Side-chain swaps in a minibinder against ribosomal protein uL10

The target was uL10, a protein of the large ribosomal subunit, from Gammaproteobacteria. Its modelled binding site ran from a patch of strands and loops onto helices rich in leucine, with charged residues scattered along the way.

Target sequence: MALRLEDKKALVAEVNEVAANALSAIAAEYRGMTVAQMTEFRAKARSEGVYVRVVKNTLAKRAIDGTEFECLADSLTGPIILAFSTEDPGSAARVVKEFSEDCEDLVTQVIAIGGEVYPSSDLDRLARLPTLDQARAKLLGLLQAPAGKFVRTIAEPQAKLVRLLAAHRDQQPAA

The starting binder had 74 residues and lay against this site with two helices.

Starting sequence: SLLMETRELIVILKDRRQDTKNRISMLRAFIDKLGDSEENRELVAMFREAKGELQQDYAAYEDWLRLAQELEAQ

Modelled complex:
Amino acid sequence: MALRLEDKKALVAEVNEVAANALSAIAAEYRGMTVAQMTEFRAKARSEGVYVRVVKNTLAKRAIDGTEFECLADSLTGPIILAFSTEDPGSAARVVKEFSEDCEDLVTQVIAIGGEVYPSSDLDRLARLPTLDQARAKLLGLLQAPAGKFVRTIAEPQAKLVRLLAAHRDQQPAA
Amino acid sequence: SLLMETRELIVILKDRRQDTKNRISMLRAFIDKLGDSEENRELVAMFREAKGELQQDYAAYEDWLRLAQELEAQ
Repeated sequence: MALRLEDKKALVAEVNEVAANALSAIAAEYRGMTVAQMTEFRAKARSEGVYVRVVKNTLAKRAIDGTEFECLADSLTGPIILAFSTEDPGSAARVVKEFSEDCEDLVTQVIAIGGEVYPSSDLDRLARLPTLDQARAKLLGLLQAPAGKFVRTIAEPQAKLVRLLAAHRDQQPAA
Repeated sequence: SLLMETRELIVILKDRRQDTKNRISMLRAFIDKLGDSEENRELVAMFREAKGELQQDYAAYEDWLRLAQELEAQ
């Protein structure tokens, strides 16, 4: 028996409330996962403050409508699990990354943070984002260079570009 | 070769641009979570300043990527 209208409304309301307060979201494919693997995944997510729910795409799209995560709607395909980070923007990425290393069936489709959509190739970078407390404590060390702007991280590529510009000027392109 | 060095730089610039974009989104999420409370006003101001600096870095990476891609096409 399909879910009743009232049950679908309740599911949408539950997920919408989580989405409205979440800092990031991941949509992942989960087909092929065993019940044991799904149970382990849910336990790990719970321990990291990550809300997870298997939701049909049509209900998922309705649940994220009006939230910062509505940008995901066009990227959802097939059976998915939604994972919402509630404490910091990186926790869902950490949980999914760690679990997917041992479970090939958990495959990230798409990620959303701050109203922006990111491809699954960003999963590792997003898993390394600091928590709020870490960002507060290490702001200059993570986001700003000592005694100025981000000269350290941005200057290396700039210097390489300047060198390459000079080298290209000094030689003719091969025919 | 010079062409290979240019291609390597393009890869680096794309990676740095993407990392910067990720961190801008992180700071936006932190600012939104902390809100307008008087208690968080100073912290939010610090995050807004850091976000502004990262936005400048993002623009620089976009300009440098454009230049590197023009070199590659030569």

All structures and outcomes were computed rather than measured, with each effect judged by comparing predicted interfaces. Each variant was made from the best design so far, the current lead, and compared with it.

With D32R, the binder was predicted to hold the target far more firmly. On the first helix, D32 had placed a negative charge close to target E68. Arginine packed against that glutamate and formed a salt bridge, probably turning repulsion into attraction. This variant became the current lead.

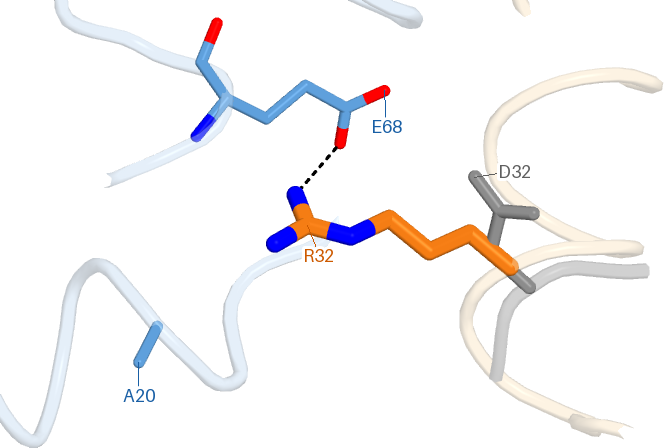
D32R near target A20 and E68, with the old side chain gray, the new one orange and target residues blue. These views use one predicted model apiece and draw its polar contacts as dashes; the description keeps to bonds found in a majority of the models.

When F30Y/L67Q was applied, predicted binding strengthened. The ring at position 30 stayed against target P89 and L132, and its new hydroxyl allowed hydrogen bonds to the backbone of target P130 and L132. On the second helix, Q67 touched target L161 as leucine had. Neither swap was tested alone, and both were carried forward.

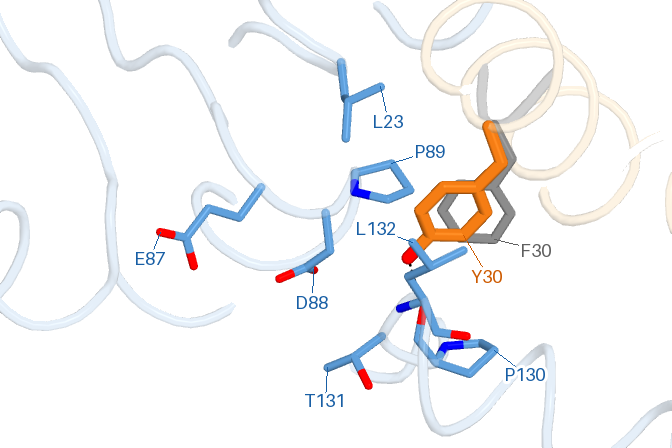
F30Y among target P89, P130, T131 and L132.

For the modelled complex, L34F/L43H was a strongly affinity-reducing change. Binder position 34 still met target L132, and position 43 still met target R136, while binder N22 lost a hydrogen bond to target D122. The rings may have fitted less well than the leucines, but the contacts did not explain so large a loss. The pair was dropped.

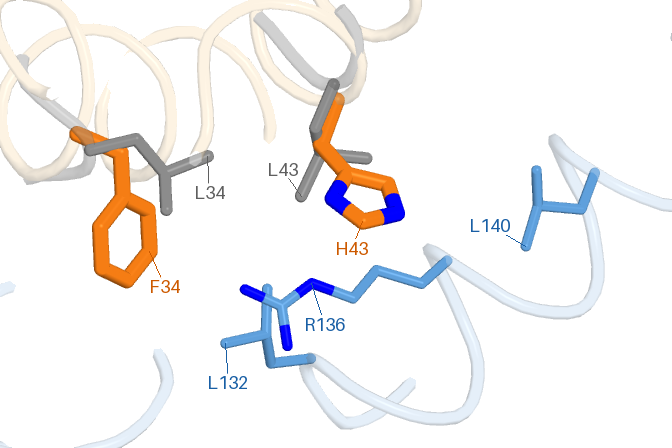
L34F/L43H beside target L132, R136 and L140.

With S25I/R32Y, the binder was expected to hold the target far less firmly, and the current lead stood. Binder S25 had hydrogen-bonded to target Y118 and the I113 backbone, while binder R32 had engaged target E68 and the backbone of A20 and A22. The variant could not be placed reliably on the target, so the loss of the serine hydroxyl and the positive charge was only a plausible cause.

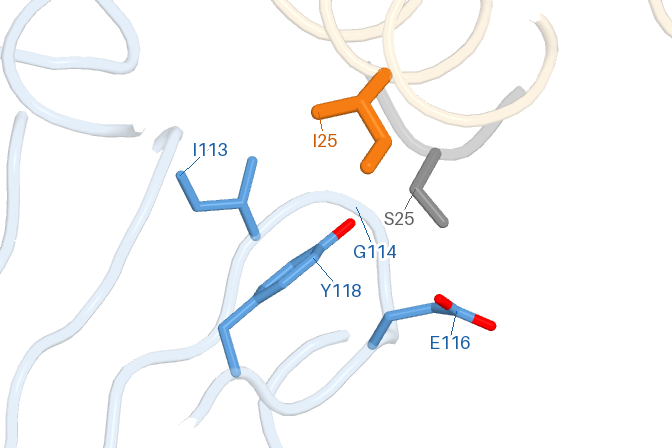
S25I near target I113, G114, E116 and Y118.

When N22I was introduced, the computed association grew stronger. In the first helix, N22 had hydrogen-bonded to target D122 and touched L126. Isoleucine gave up that bond but nestled among target I113, Y118, R125, L126 and L129, suggesting that this largely nonpolar patch preferred a hydrocarbon side chain. Binder D19 also gained a salt bridge to target R125. The variant became the current lead.

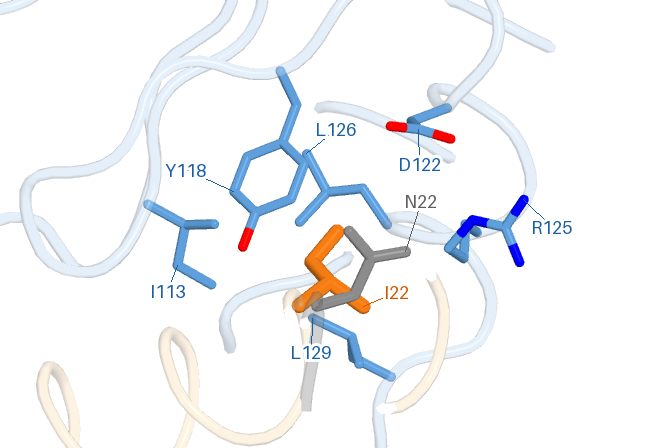
N22I among target I113, Y118, D122, L126 and L129.

R23E/Y30F was an affinity-neutral change in the prediction and was not kept. Replacing binder R23 removed a positive charge near target K138, but the glutamate only grazed the target. Binder F30 lost the tyrosine's hydrogen bonds while adding contact with target T131 and A135. The effects may have been small, or may have cancelled.

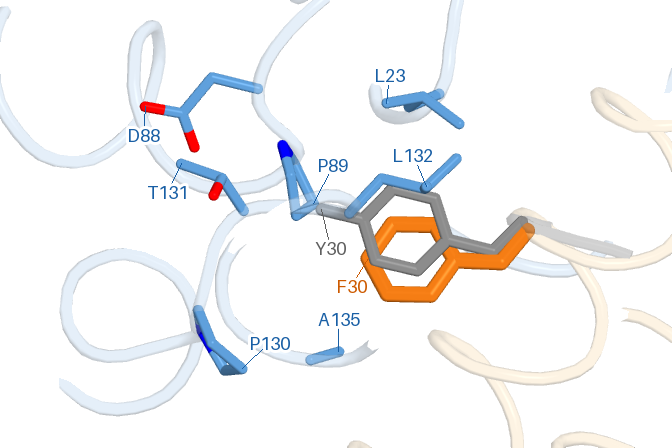
Y30F among target L23, P89, T131 and A135.

With R16T, the modelled binder held the target about as firmly, leaving the current lead in place. Binder R16 had hydrogen-bonded to the backbone of target T153, whereas the shorter threonine made no lasting contact. That bond apparently contributed little.

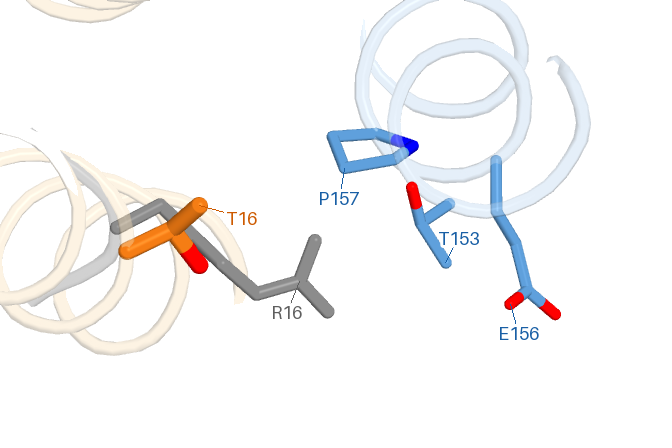
R16T near target T153, E156 and P157.

When L9N/Y30F was applied, predicted binding persisted essentially unchanged, and the pair was set aside. Early in the first helix, L9 had lain against target P157, K160, L161 and L164, but asparagine reached only K160. Binder F30 kept the ring's packing without the hydrogen bonds. The contacts left unclear why these losses were tolerated.

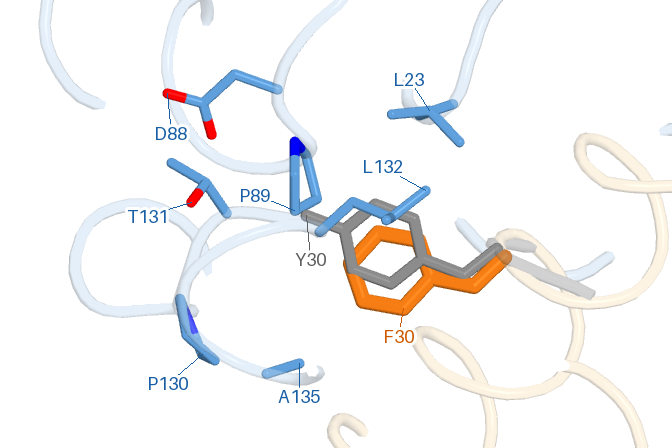
Y30F beside target L23, P89, L132 and A135.

In the computed complex, R16A/W64F was neutral for affinity and was not adopted. Alanine, like threonine, lost the bond to target T153. On the second helix, phenylalanine met target I154, Q158 and L161 just as tryptophan had, so the smaller ring seemed sufficient.

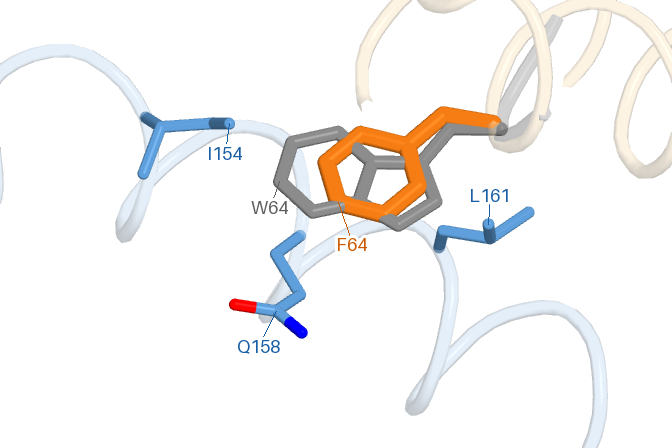
W64F against target I154, Q158 and L161.

With T6I, the binder's predicted hold was about the same. Near the start of the first helix, threonine had only brushed target L164, and isoleucine rested against it. This added nonpolar contact brought no evident benefit, and T6 stayed.

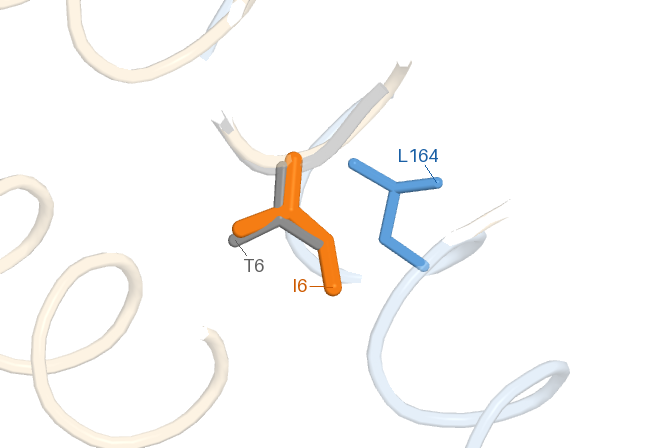
T6I beside target L164.

When R32K/A50V was introduced, binding was expected to remain much as it was. Lysine kept the salt bridge to target E68 but lost the bonds to the target backbone at A20 and A22, suggesting that charge mattered more than those bonds. On the second helix, V50 touched target L143 where alanine had touched L139. Neither swap was retained.

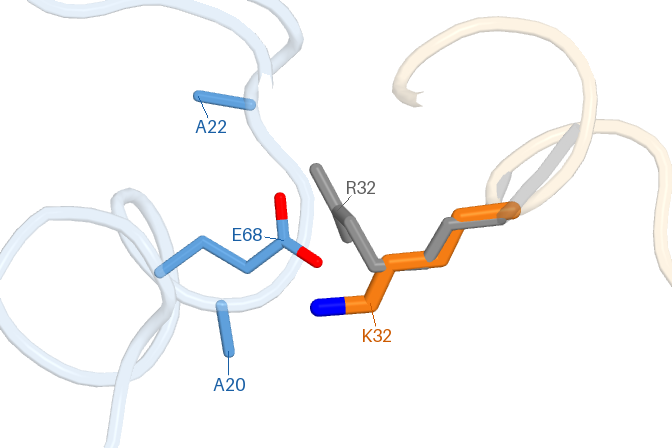
R32K near target A20, A22 and E68.

Y30F/A50L made no appreciable difference to modelled affinity and went no further. Binder F30 again packed without hydrogen bonds, and L50 met target L139 as alanine had. The larger side chain found no new partner, while binder M46 lost contact with target L140.

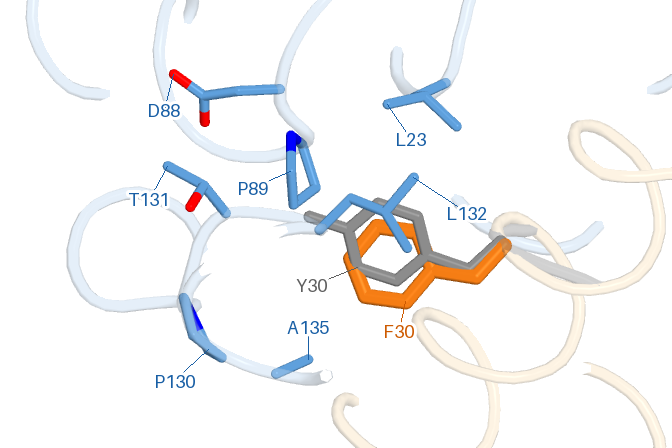
Y30F near target P89, P130, L132 and A135.

With L71I, the binder was predicted to hold on about as firmly. At the end of the second helix, both isomers lay against target L164, L165 and H168, a surface that seemed indifferent to where the side chain branched. The current lead kept its leucine.

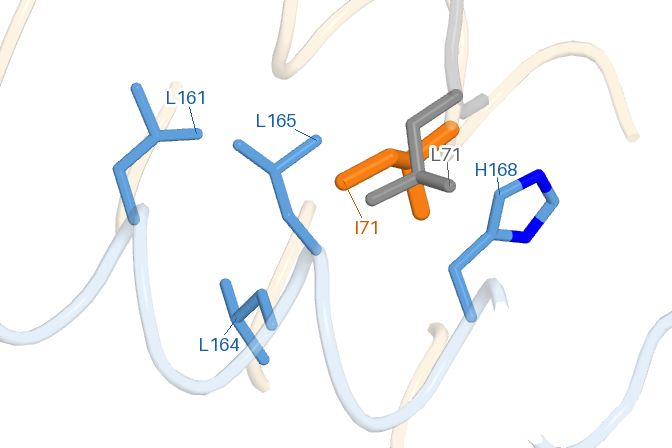
L71I against target L164, L165 and H168.

When D15Y was applied, computed binding stayed level, and the swap was not kept. Binder D15 had formed a salt bridge with target R125. Tyrosine instead leaned on that arginine and hydrogen-bonded to target R128, perhaps an even trade.

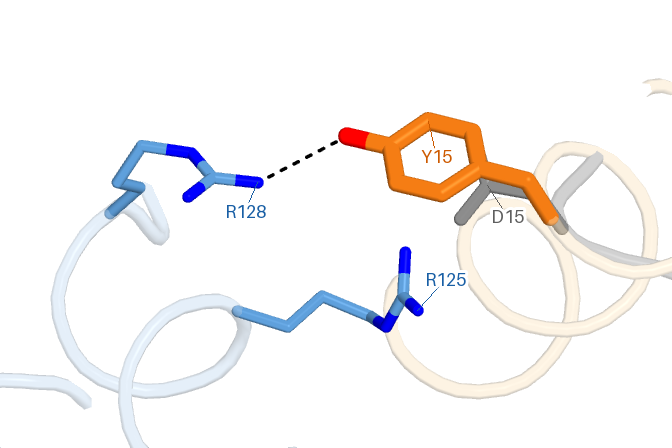
D15Y beside target R125 and R128.

For the binder in complex with the target, Q18F sharply reduced predicted affinity and was discarded. Phenylalanine kept glutamine's neighbours, target Y118, D122 and R125, but could not hydrogen-bond to D122. Nearby, binder D15 lost a backbone hydrogen bond with target R125, and binder D19 lost a salt bridge to target R128. The ring probably disturbed this polar network and left a carboxylate covered without a partner.

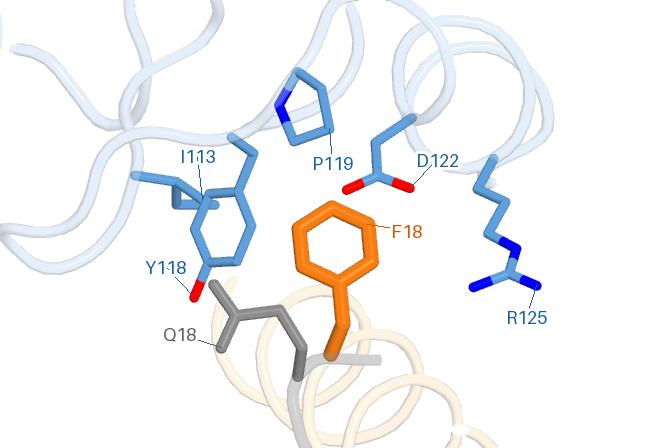
Q18F among target Y118, D122 and R125.

With E53Y/L54V, the expected grip on the target was little changed, so the current lead remained. Midway along the second helix, position 53 went from skimming target K149 to skimming R152. The shorter V54 lost leucine's contact with target F150, which appeared dispensable in this pairing.

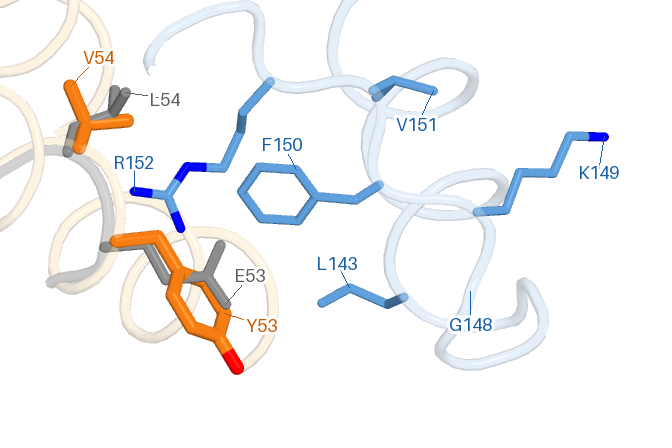
E53Y/L54V near target K149, F150 and R152.

When Y30F/W64N was introduced, modelled binding held steady, and the pair was not carried forward. Binder F30 once more gave up the bonds to the target backbone. Binder N64 kept contact with target L161 but lost I154 and Q158. Binder A60 now touched target I154, possibly offering some compensation.

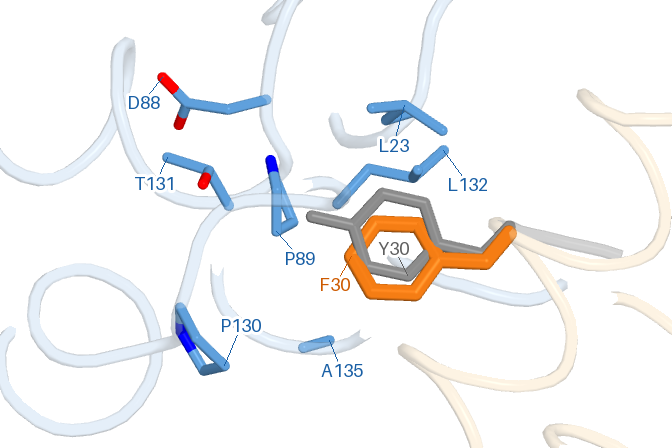
Y30F among target L23, P89, T131 and L132.

L9H/A50V was predicted to be affinity-neutral and was not retained. Histidine preserved leucine's contacts with target P157, K160, L161 and L164 and added a hydrogen bond to the P157 backbone. Binder V50 only brushed target L139, where alanine had packed. Together the swaps showed no net gain from the extra bond.

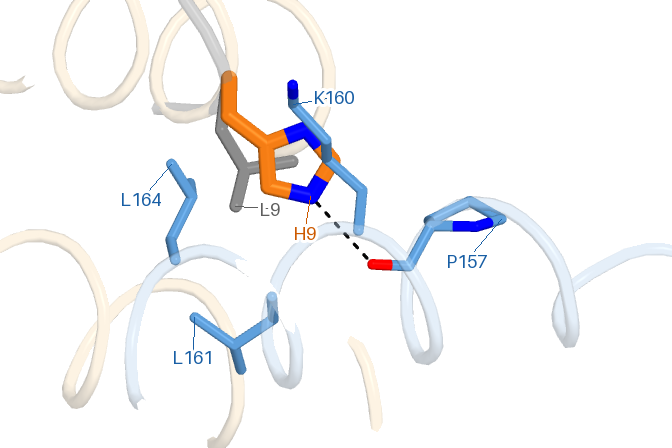
L9H against target P157, K160, L161 and L164.

The best design overall carried N22I/F30Y/D32R/L67Q. Its predicted binding was far better than that of the starting binder, and its interface was modelled with confidence.

Final sequence: SLLMETRELIVILKDRRQDTKIRISMLRAYIRKLGDSEENRELVAMFREAKGELQQDYAAYEDWLRQAQELEAQ

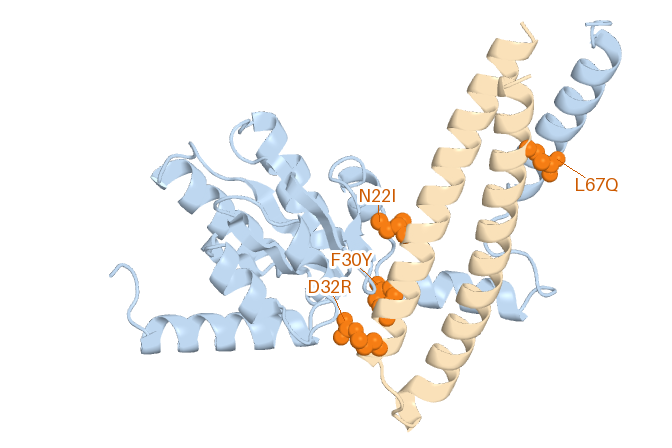
The whole final complex, with the target pale blue, the binder pale orange and the side chains that differ from the start as orange spheres.

The predictions favored, above all, a first helix matched to the target's local chemistry. They preferred a positive residue at binder position 32 facing target E68, a nonpolar isoleucine at 22 against target I113, Y118, L126 and L129, and a hydrogen-bonding glutamine at 18 beside target D122. Position 30 always held an aromatic ring against target P89 and L132. Tyrosine arrived there in a favorable pair with Q67, but phenylalanine did about as well in several later pairs, so the hydroxyl was not shown to be necessary.

Binder positions 9, 54, 64 and 71 supplied largely nonpolar packing farther along the target but tolerated the replacements tried, as did 6, 15, 16, 23, 50 and 53. The predictions argued against an aspartate at 32, a phenylalanine at 18, and the pairs L34F/L43H and S25I/R32Y. Because those pairs were never separated, the cautious choice was to keep a small hydrogen-bonding serine at 25 and leucines at 34 and 43.